# Interface edits in a nanobody against a four helix bundle protein

The target was a four helix bundle protein.

Target sequence: MKEIIKNRTKKFASDCWKLCSKFPISREYNAYCNQLIRCSSSVGANYRAACRAKSTADFINKLKIVEEEADESMYFLELFSEITDKEKIEINRLHKEVNEILSIIVSSIKTIRSRTQKS

Starting nanobody, numbered sequentially along the chain: QLQLVESGGGLVQAGGSMRLSCAASGTIDDWLMGWHRQAPGKQRELVARIPKDVTAYDDSVKGRFTISRDNTKNTVYLQMNSLKVEDTAVYYCAALDLYSSSHRGDWDYWGQGTQVTVSS

The predicted pose of the binder on its target:
């Protein structure tokens, strides 16, 4: 399961970089592209870091970062959907993919917290 | 902290070629790298960017400029061909940490710039 998510998050980042390469280099698009490129890359990087966590607390903290970056990736994909008519199919596909990743991460945190909580 | 040092600028005749280099003080594998330029009286503008190996270019330089990176040397390049007087500017290397939890849209680090002058 961890290897599947590592691969999906890596693919998600790469696809976001490719999406951004299809938009014009301009002042307005550049800021949004930089933000999407950063947050989409951080999803996978922080998930890999979580897989190497040294404690349950560290693992949860890393997954919380993954959750935040996945949510932010969704936000910028939604913004792209509002500012352009181009690439709508790919934007929607990537939005659905990161939403599924987010759901997996949220469920993992919930499961781990219920196992580690006392009383 | 990443330090960036540009080199390779100078004077060149229109139609000529020039290669700019940006040496980084550390590994750049996990960084979005980019080249910007600022012409006299104009705002600084992005010319090219490269997250990993996916390149994008401003339309005014597409087909003439090529951004590339050599991660073993921690160096990013800008090959500039068919140079025009309009390409005269200070060229800046910039870096953005792909794995930072920062939510800024701006680049994290900048070089000092290198002057490119294209004479007619």
């Amino acid at each position: 399961m961890k290897e599947i998510i590592k691969n999906r998050t890596k693919k998600f980042a790469s696809d976001c970089w490719k999406l951004c390469s299809k938009f014009p280099i301009s002042r307005e698009y550049n800021a949004y592209c930089n933000q999407l490129i950063r947050c989409s890359s951080s999803v996978g990087a922080n998930y890999r870091a979580a897989c190497r966590a040294k404690s349950t607390a560290d693992f949860i903290n890393k997954l919380k970062i993954v959750e935040e970056e996945a949510d932010e990736s969704m936000y910028f994909l939604e913004l792209f959907s509002e500012i352009t008519d181009k690439e709508k199919i790919e934007i929607n596909r990537l939005h659905k993919e990161v939403n599924e990743i987010l759901s997996i991460i949220v469920s993992s945190i919930k499961t781990i917290r219920s196992r580690t909580q006392k009383s | 902290q990443l330090q960036l040092v540009e080199s390779g600028g100078g004077l060149v005749q229109a139609g000529g070629s020039m290669r700019l280099s940006c040496a980084a003080s550390g590994t750049i594998d996990d960084w979005l790298m980019g080249w910007h330029r600022q012409a006299p009286g104009k705002q600084r503008e992005l010319v090219a960017r490269i997250p990993k190996d996916v390149t994008a270019y401003d339309d005014s330089v597409k087909g003439r400029f090529t951004i590339s990176r050599d991660n073993t040397k921690n160096t990013v390049y800008l090959q500039m061909n068919s140079l025009k007087v309009e390409d005269t500017a200070v060229y800046y290397c910039a870096a953005l940490d792909l794995y930072s939890s920062s939510h800024r849209g701006d680049w994290d680090y900048w070089g000092q710039g290198t002057q490119v002058t294209v004479s007619s």

All structures and binding effects here were predicted by computation, and none was measured experimentally.

1. The first candidate carried L98G+Y99W in CDR3. L98 lay against target I37 and S41 and made a backbone hydrogen bond to target S42, while Y99 rested on target S41 and A45. The pair ranked far lower than the starting parent sequence, with no reliable binding mode. Removing one packing side chain while enlarging its neighbour probably spoiled the fit against this helix.

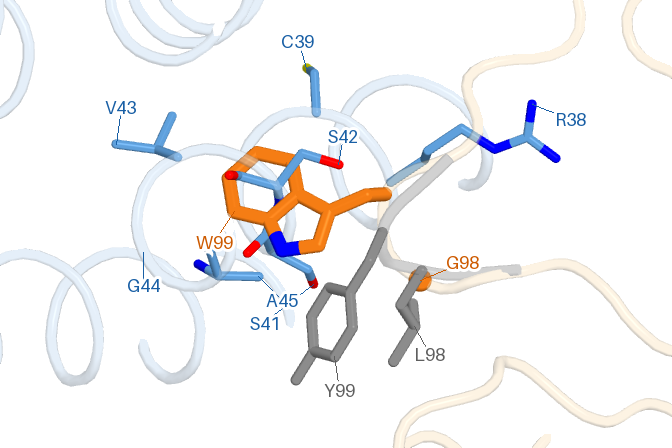
L98G+Y99W superimposed on the parent pose near target S41, S42 and A45, with old side chains gray, new ones orange and target residues blue. These views use one predicted model apiece and draw its polar contacts as dashes; the text counts only contacts that most of the models share.

2. P51L+L98I changed the CDR2 proline touching target W17 and I37, along with the CDR3 leucine touching target I37, S41 and S42. This was predicted to be beneficial and became the parent sequence. L51 retained only target W17, and I98 only target S41. Binder Q43 gained packing on target R27, while binder H103 and W107 lost theirs on target E72 and N34. These contacts did not explain the gain.

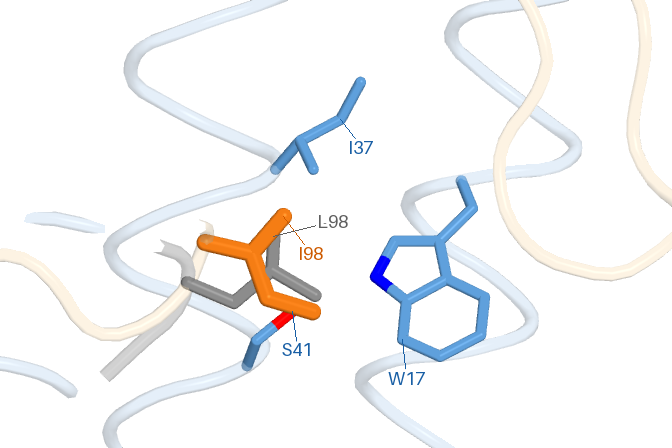
L98I beside target W17, I37 and S41.

3. I98V+R104K shortened the isoleucine on target S41 and replaced a CDR3 arginine that grazed target Q35. The result was predicted to be neutral, and the parent sequence stayed. V98 still met target S41, and K104 made a backbone hydrogen bond to target R38. Conserving a branched hydrophobic residue and a positive charge may explain the tolerance.

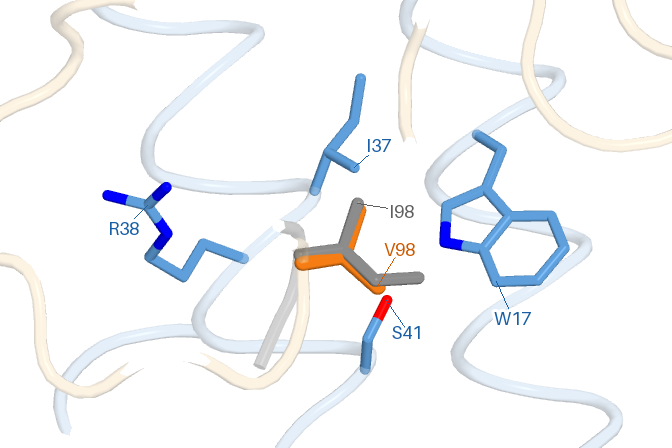
I98V with target W17, I37, R38 and S41.

4. In L51Y+S100M, the outgoing leucine sat on target W17 and the CDR3 serine only brushed target R38. The candidate ranked far lower and could not be placed with confidence. Tyrosine may have been too bulky beside the target tryptophan, although the methionine could also have contributed.

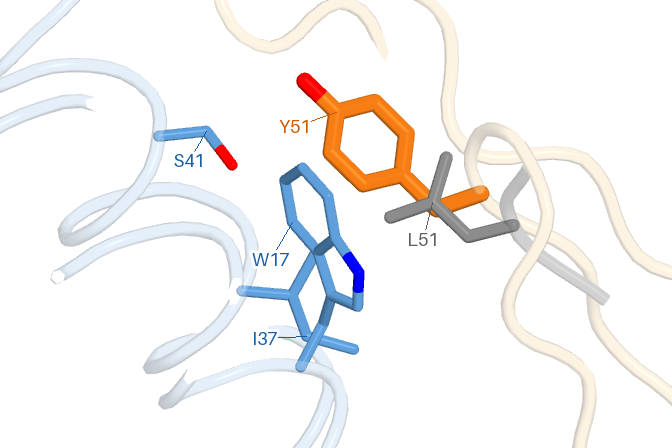
L51Y near target W17, I37 and S41.

5. R49N+S102R replaced the CDR2 arginine that hydrogen-bonded to the backbone of target C20 and a CDR3 serine with a backbone hydrogen bond to target R38. The prediction was strongly deleterious, with no dependable complex. Asparagine was probably too short to reach the target backbone, and the new arginine may have been repelled by target R38.

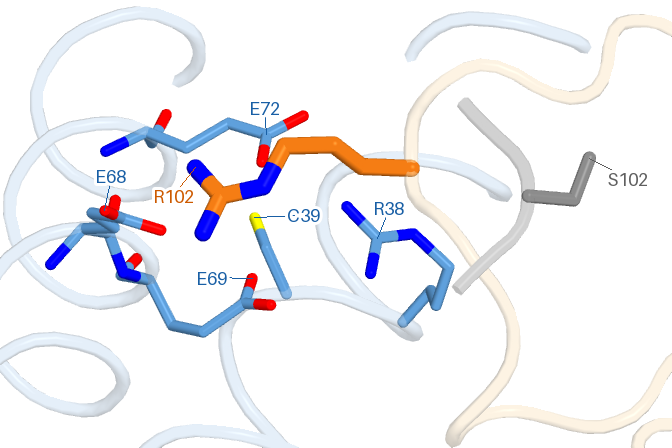
S102R overlaid on the parent pose, with target R38, E68, E69 and E72.

6. Two tyrosines were exchanged in Y57D+Y99S. Y57, in CDR2, had marginal contact with target I25, whereas Y99 covered target S41 and A45. This candidate ranked far lower, and its orientation was uncertain. Serine presumably could not replace a broad ring over those small target residues, though the added charge at binder position 57 was another possible cause.

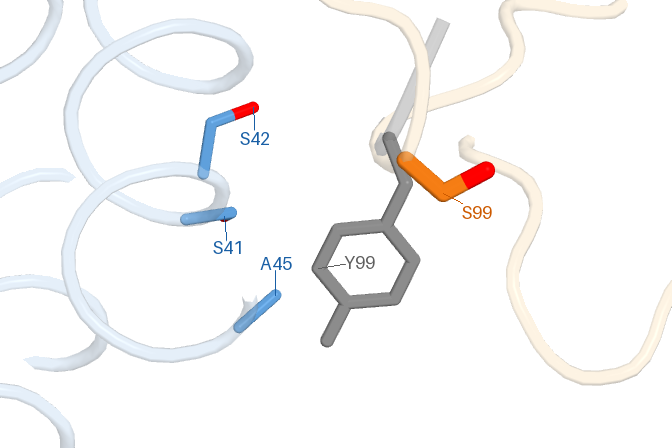
Y99S facing target S41, S42 and A45.

7. D53S+V54L altered a CDR2 aspartate with no persistent target contact and the valine lying on target W17 and K18. Together they were predicted to be strongly deleterious. L54 kept only target W17. Binder L32 and R49 gained packing on that tryptophan, as did binder H103 on target E72, but binder K52, A56 and Y99 lost theirs on target W17, S21 and S41, respectively. Such scattered changes suggested that the nanobody had shifted on the target.

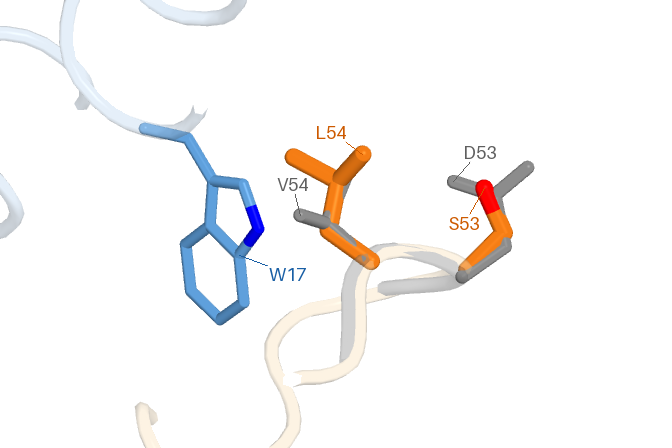
D53S+V54L near target W17, with the parent superimposed on the candidate's pose.

8. L32H+W107Y involved two light contacts: L32 in CDR1 skimmed target N34 and I37, and W107 in CDR3 skimmed target N34. The candidate fell far lower in rank, without a credible binding mode. The sparse contacts did not account for this; one or both residues may have supported the nanobody's own loops.

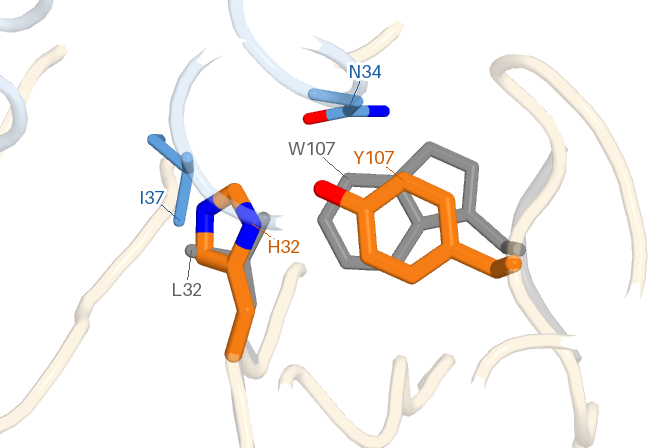
L32H+W107Y beside target N34 and I37.

9. L51G+Y57I removed the side chain resting on target W17 and replaced the tyrosine at the edge of target I25. A strongly deleterious effect was predicted, and the complex was poorly defined. Glycine probably left a hydrophobic gap and loosened CDR2, but its effect could not be separated from the loss of the tyrosine.

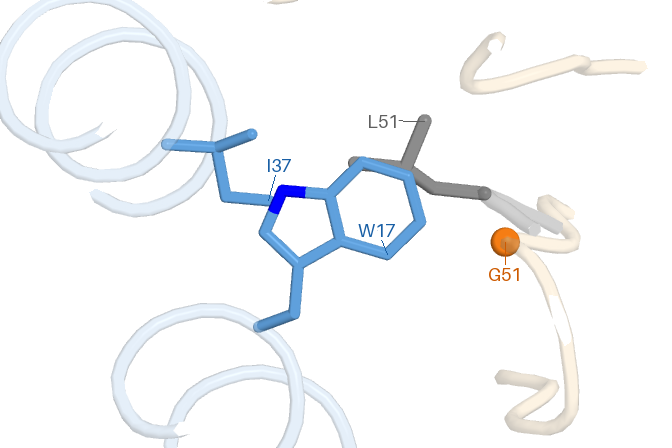
L51G with target W17 and I37.

10. S100D+G105R changed the serine bordering target R38 and a CDR3 glycine with a backbone hydrogen bond to target N34. It ranked about level with the parent sequence and was not carried forward. D100 formed a salt bridge with target R38, and R105 kept the backbone bond while lying along target A31 and Q35. Binder R104 also came close to target R38, so repulsion may have offset the added contacts.

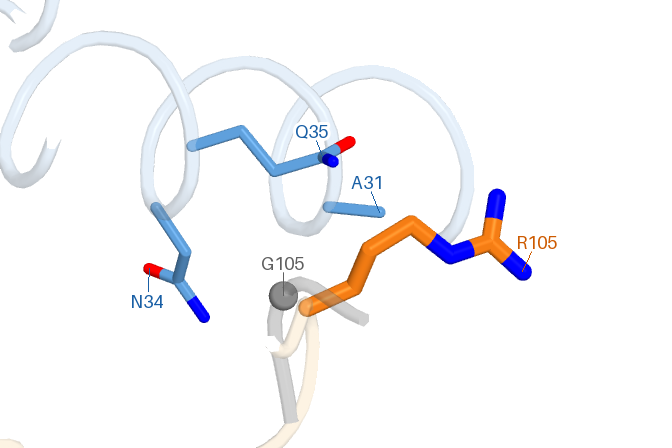
G105R alongside target A31, N34 and Q35.

11. K52N+G105N put asparagine in place of the CDR2 lysine on target W17 and the glycine bonded to target N34. The pair was predicted to be strongly deleterious. N52 hardly reached target W17, and N105 lost the backbone bond and merely grazed target A31. Binder L46 and D58 also lost packing on target N30 and I25. Losing both lysine's long aliphatic stem and a CDR3 anchor plausibly loosened the interface.

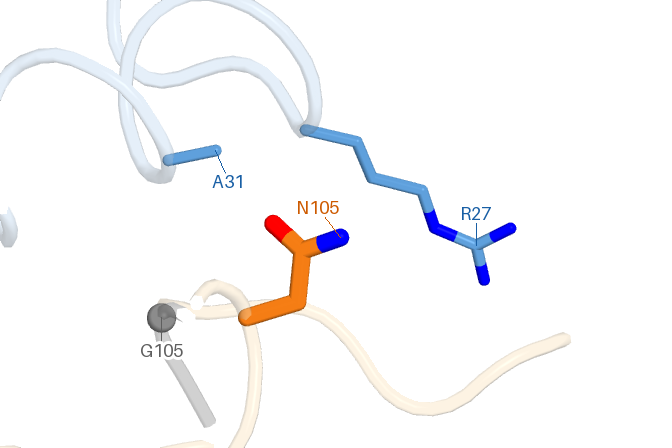
G105N near target R27 and A31, with the parent overlaid on the candidate's pose.

12. H103F+G105F replaced the same glycine and the CDR3 histidine, which hydrogen-bonded to target E72 and, through its backbone, to target Q35. This ranked far lower, and no convincing complex emerged. Phenylalanine cannot reproduce histidine's side-chain hydrogen bond, and two nonpolar rings probably suited this polar patch poorly.

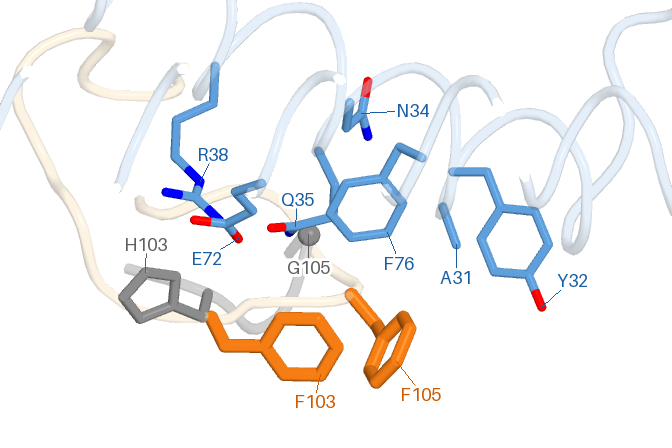
H103F+G105F among target N34, Q35, R38 and E72.

13. L51V+R104S trimmed the leucine on target W17 and the arginine in glancing contact with target Q35. The candidate ranked higher and became the parent sequence. V51 met both target W17 and I37, while S104 remained peripheral. Binder L32 settled against target N34 and I37, and binder I98 gained a backbone hydrogen bond to target S42. Valine may have allowed closer seating, and less positive charge near target R38 may have helped, but neither edit was tested alone.

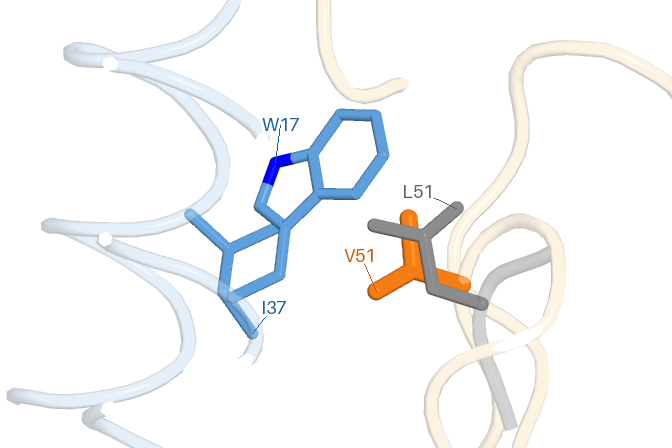
L51V beside target W17 and I37.

14. A56H+S104N enlarged the CDR2 alanine against target S21 and the serine at the fringe of target Q35. It was predicted to be strongly deleterious. H56 touched target S21 and I25 and hydrogen-bonded to the backbone of target F23, while N104 only brushed target Q35 and R38. However, the bonds from binder R49 and I98 to target C20 and S42 disappeared, as did binder L32's packing on target I37. The histidine may have propped the surfaces apart.

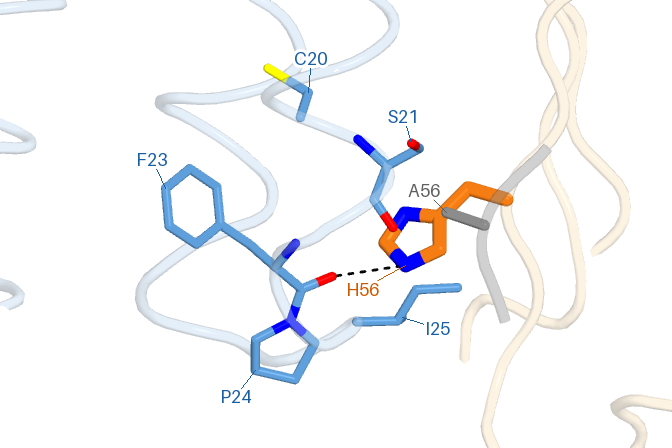
A56H with target S21, F23 and I25.

15. Y99F+G105N removed the hydroxyl from the ring on target S41 and A45 and replaced the glycine bonded to target N34. The candidate ranked far lower. F99 kept both packing partners. N105 lay on target A31 and hydrogen-bonded to target Q35, as did the backbone of binder S104, but the bond to target N34 was gone. Both G105N candidates lost that bond and the neutral G105R candidate kept it, which suggested that it mattered more than side-chain size.

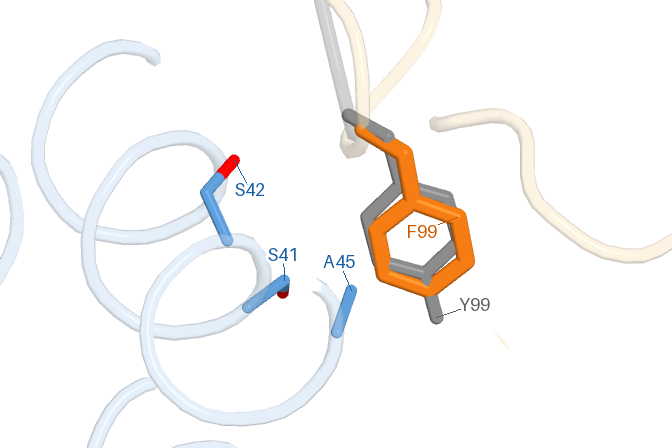
Y99F over target S41, S42 and A45.

16. R49G+S100Y changed the arginine bonded to the backbone of target C20 and a serine that, in this parent sequence, made a backbone hydrogen bond to target R38. The edits were predicted to be strongly deleterious and left the nanobody's placement unresolved. Loss of the arginine's bond was a likely cause, though tyrosine might also have crowded CDR3.

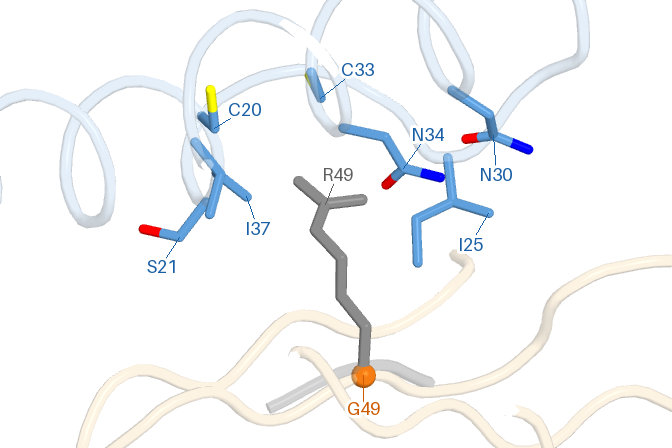
R49G superimposed on the parent pose near target C20, S21, N30 and C33.

17. R49F+S100E replaced the same partners of target C20 and R38 with an aromatic and an acidic residue. This ranked far lower, with no trustworthy binding mode. Because an acid at binder position 100 had been tolerated in candidate 10, suspicion fell mainly on phenylalanine, which offered bulk without arginine's hydrogen-bond donors.

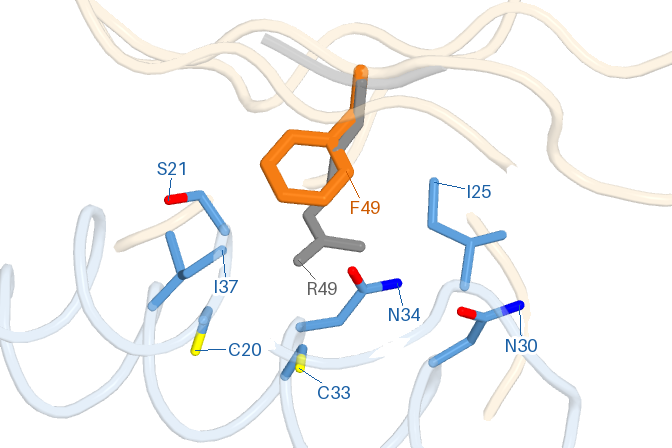
R49F overlaid on the parent pose near target C20, I25, C33 and I37.

The best design was candidate 13, which carried P51V+L98I+R104S relative to the start and ranked far higher than it, with a confidently predicted interface.

Final sequence: QLQLVESGGGLVQAGGSMRLSCAASGTIDDWLMGWHRQAPGKQRELVARIVKDVTAYDDSVKGRFTISRDNTKNTVYLQMNSLKVEDTAVYYCAALDIYSSSHSGDWDYWGQGTQVTVSS

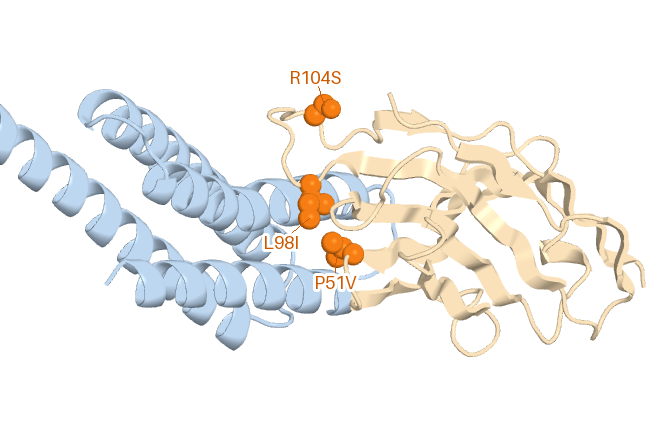
The final complex, with the target pale blue, the nanobody pale orange and the side chains of P51V+L98I+R104S as orange spheres.

Against this target, the predictions favored compact hydrophobic side chains around target W17 and I37, supplied by binder V51, V54 and L32 and flanked by the stem of binder K52. Nearby, they favored arginine at binder position 49 to reach the backbone of target C20, and a small residue at 56 against target S21. Framework Q43 and L46 extended the interface to target I25, R27 and N30.

In CDR3, they favored a branched aliphatic residue at 98 and tyrosine at 99 along target S41 to A45, plus histidine at 103 for target E72. Backbone hydrogen bonds tied binder positions 100 and 102 to target R38, and 105 to target N34. A small, uncharged serine sufficed at binder position 104.

Since edits came in pairs, the warnings remained inferences: the predictions disfavored replacing binder R49 or Y99, glycine or a large ring at 51, added bulk at 54 or 56, and nonpolar rings on the polar patch around target Q35 and E72. Candidates that gained local contacts while losing the hydrogen bond to target C20 or N34 ranked far lower.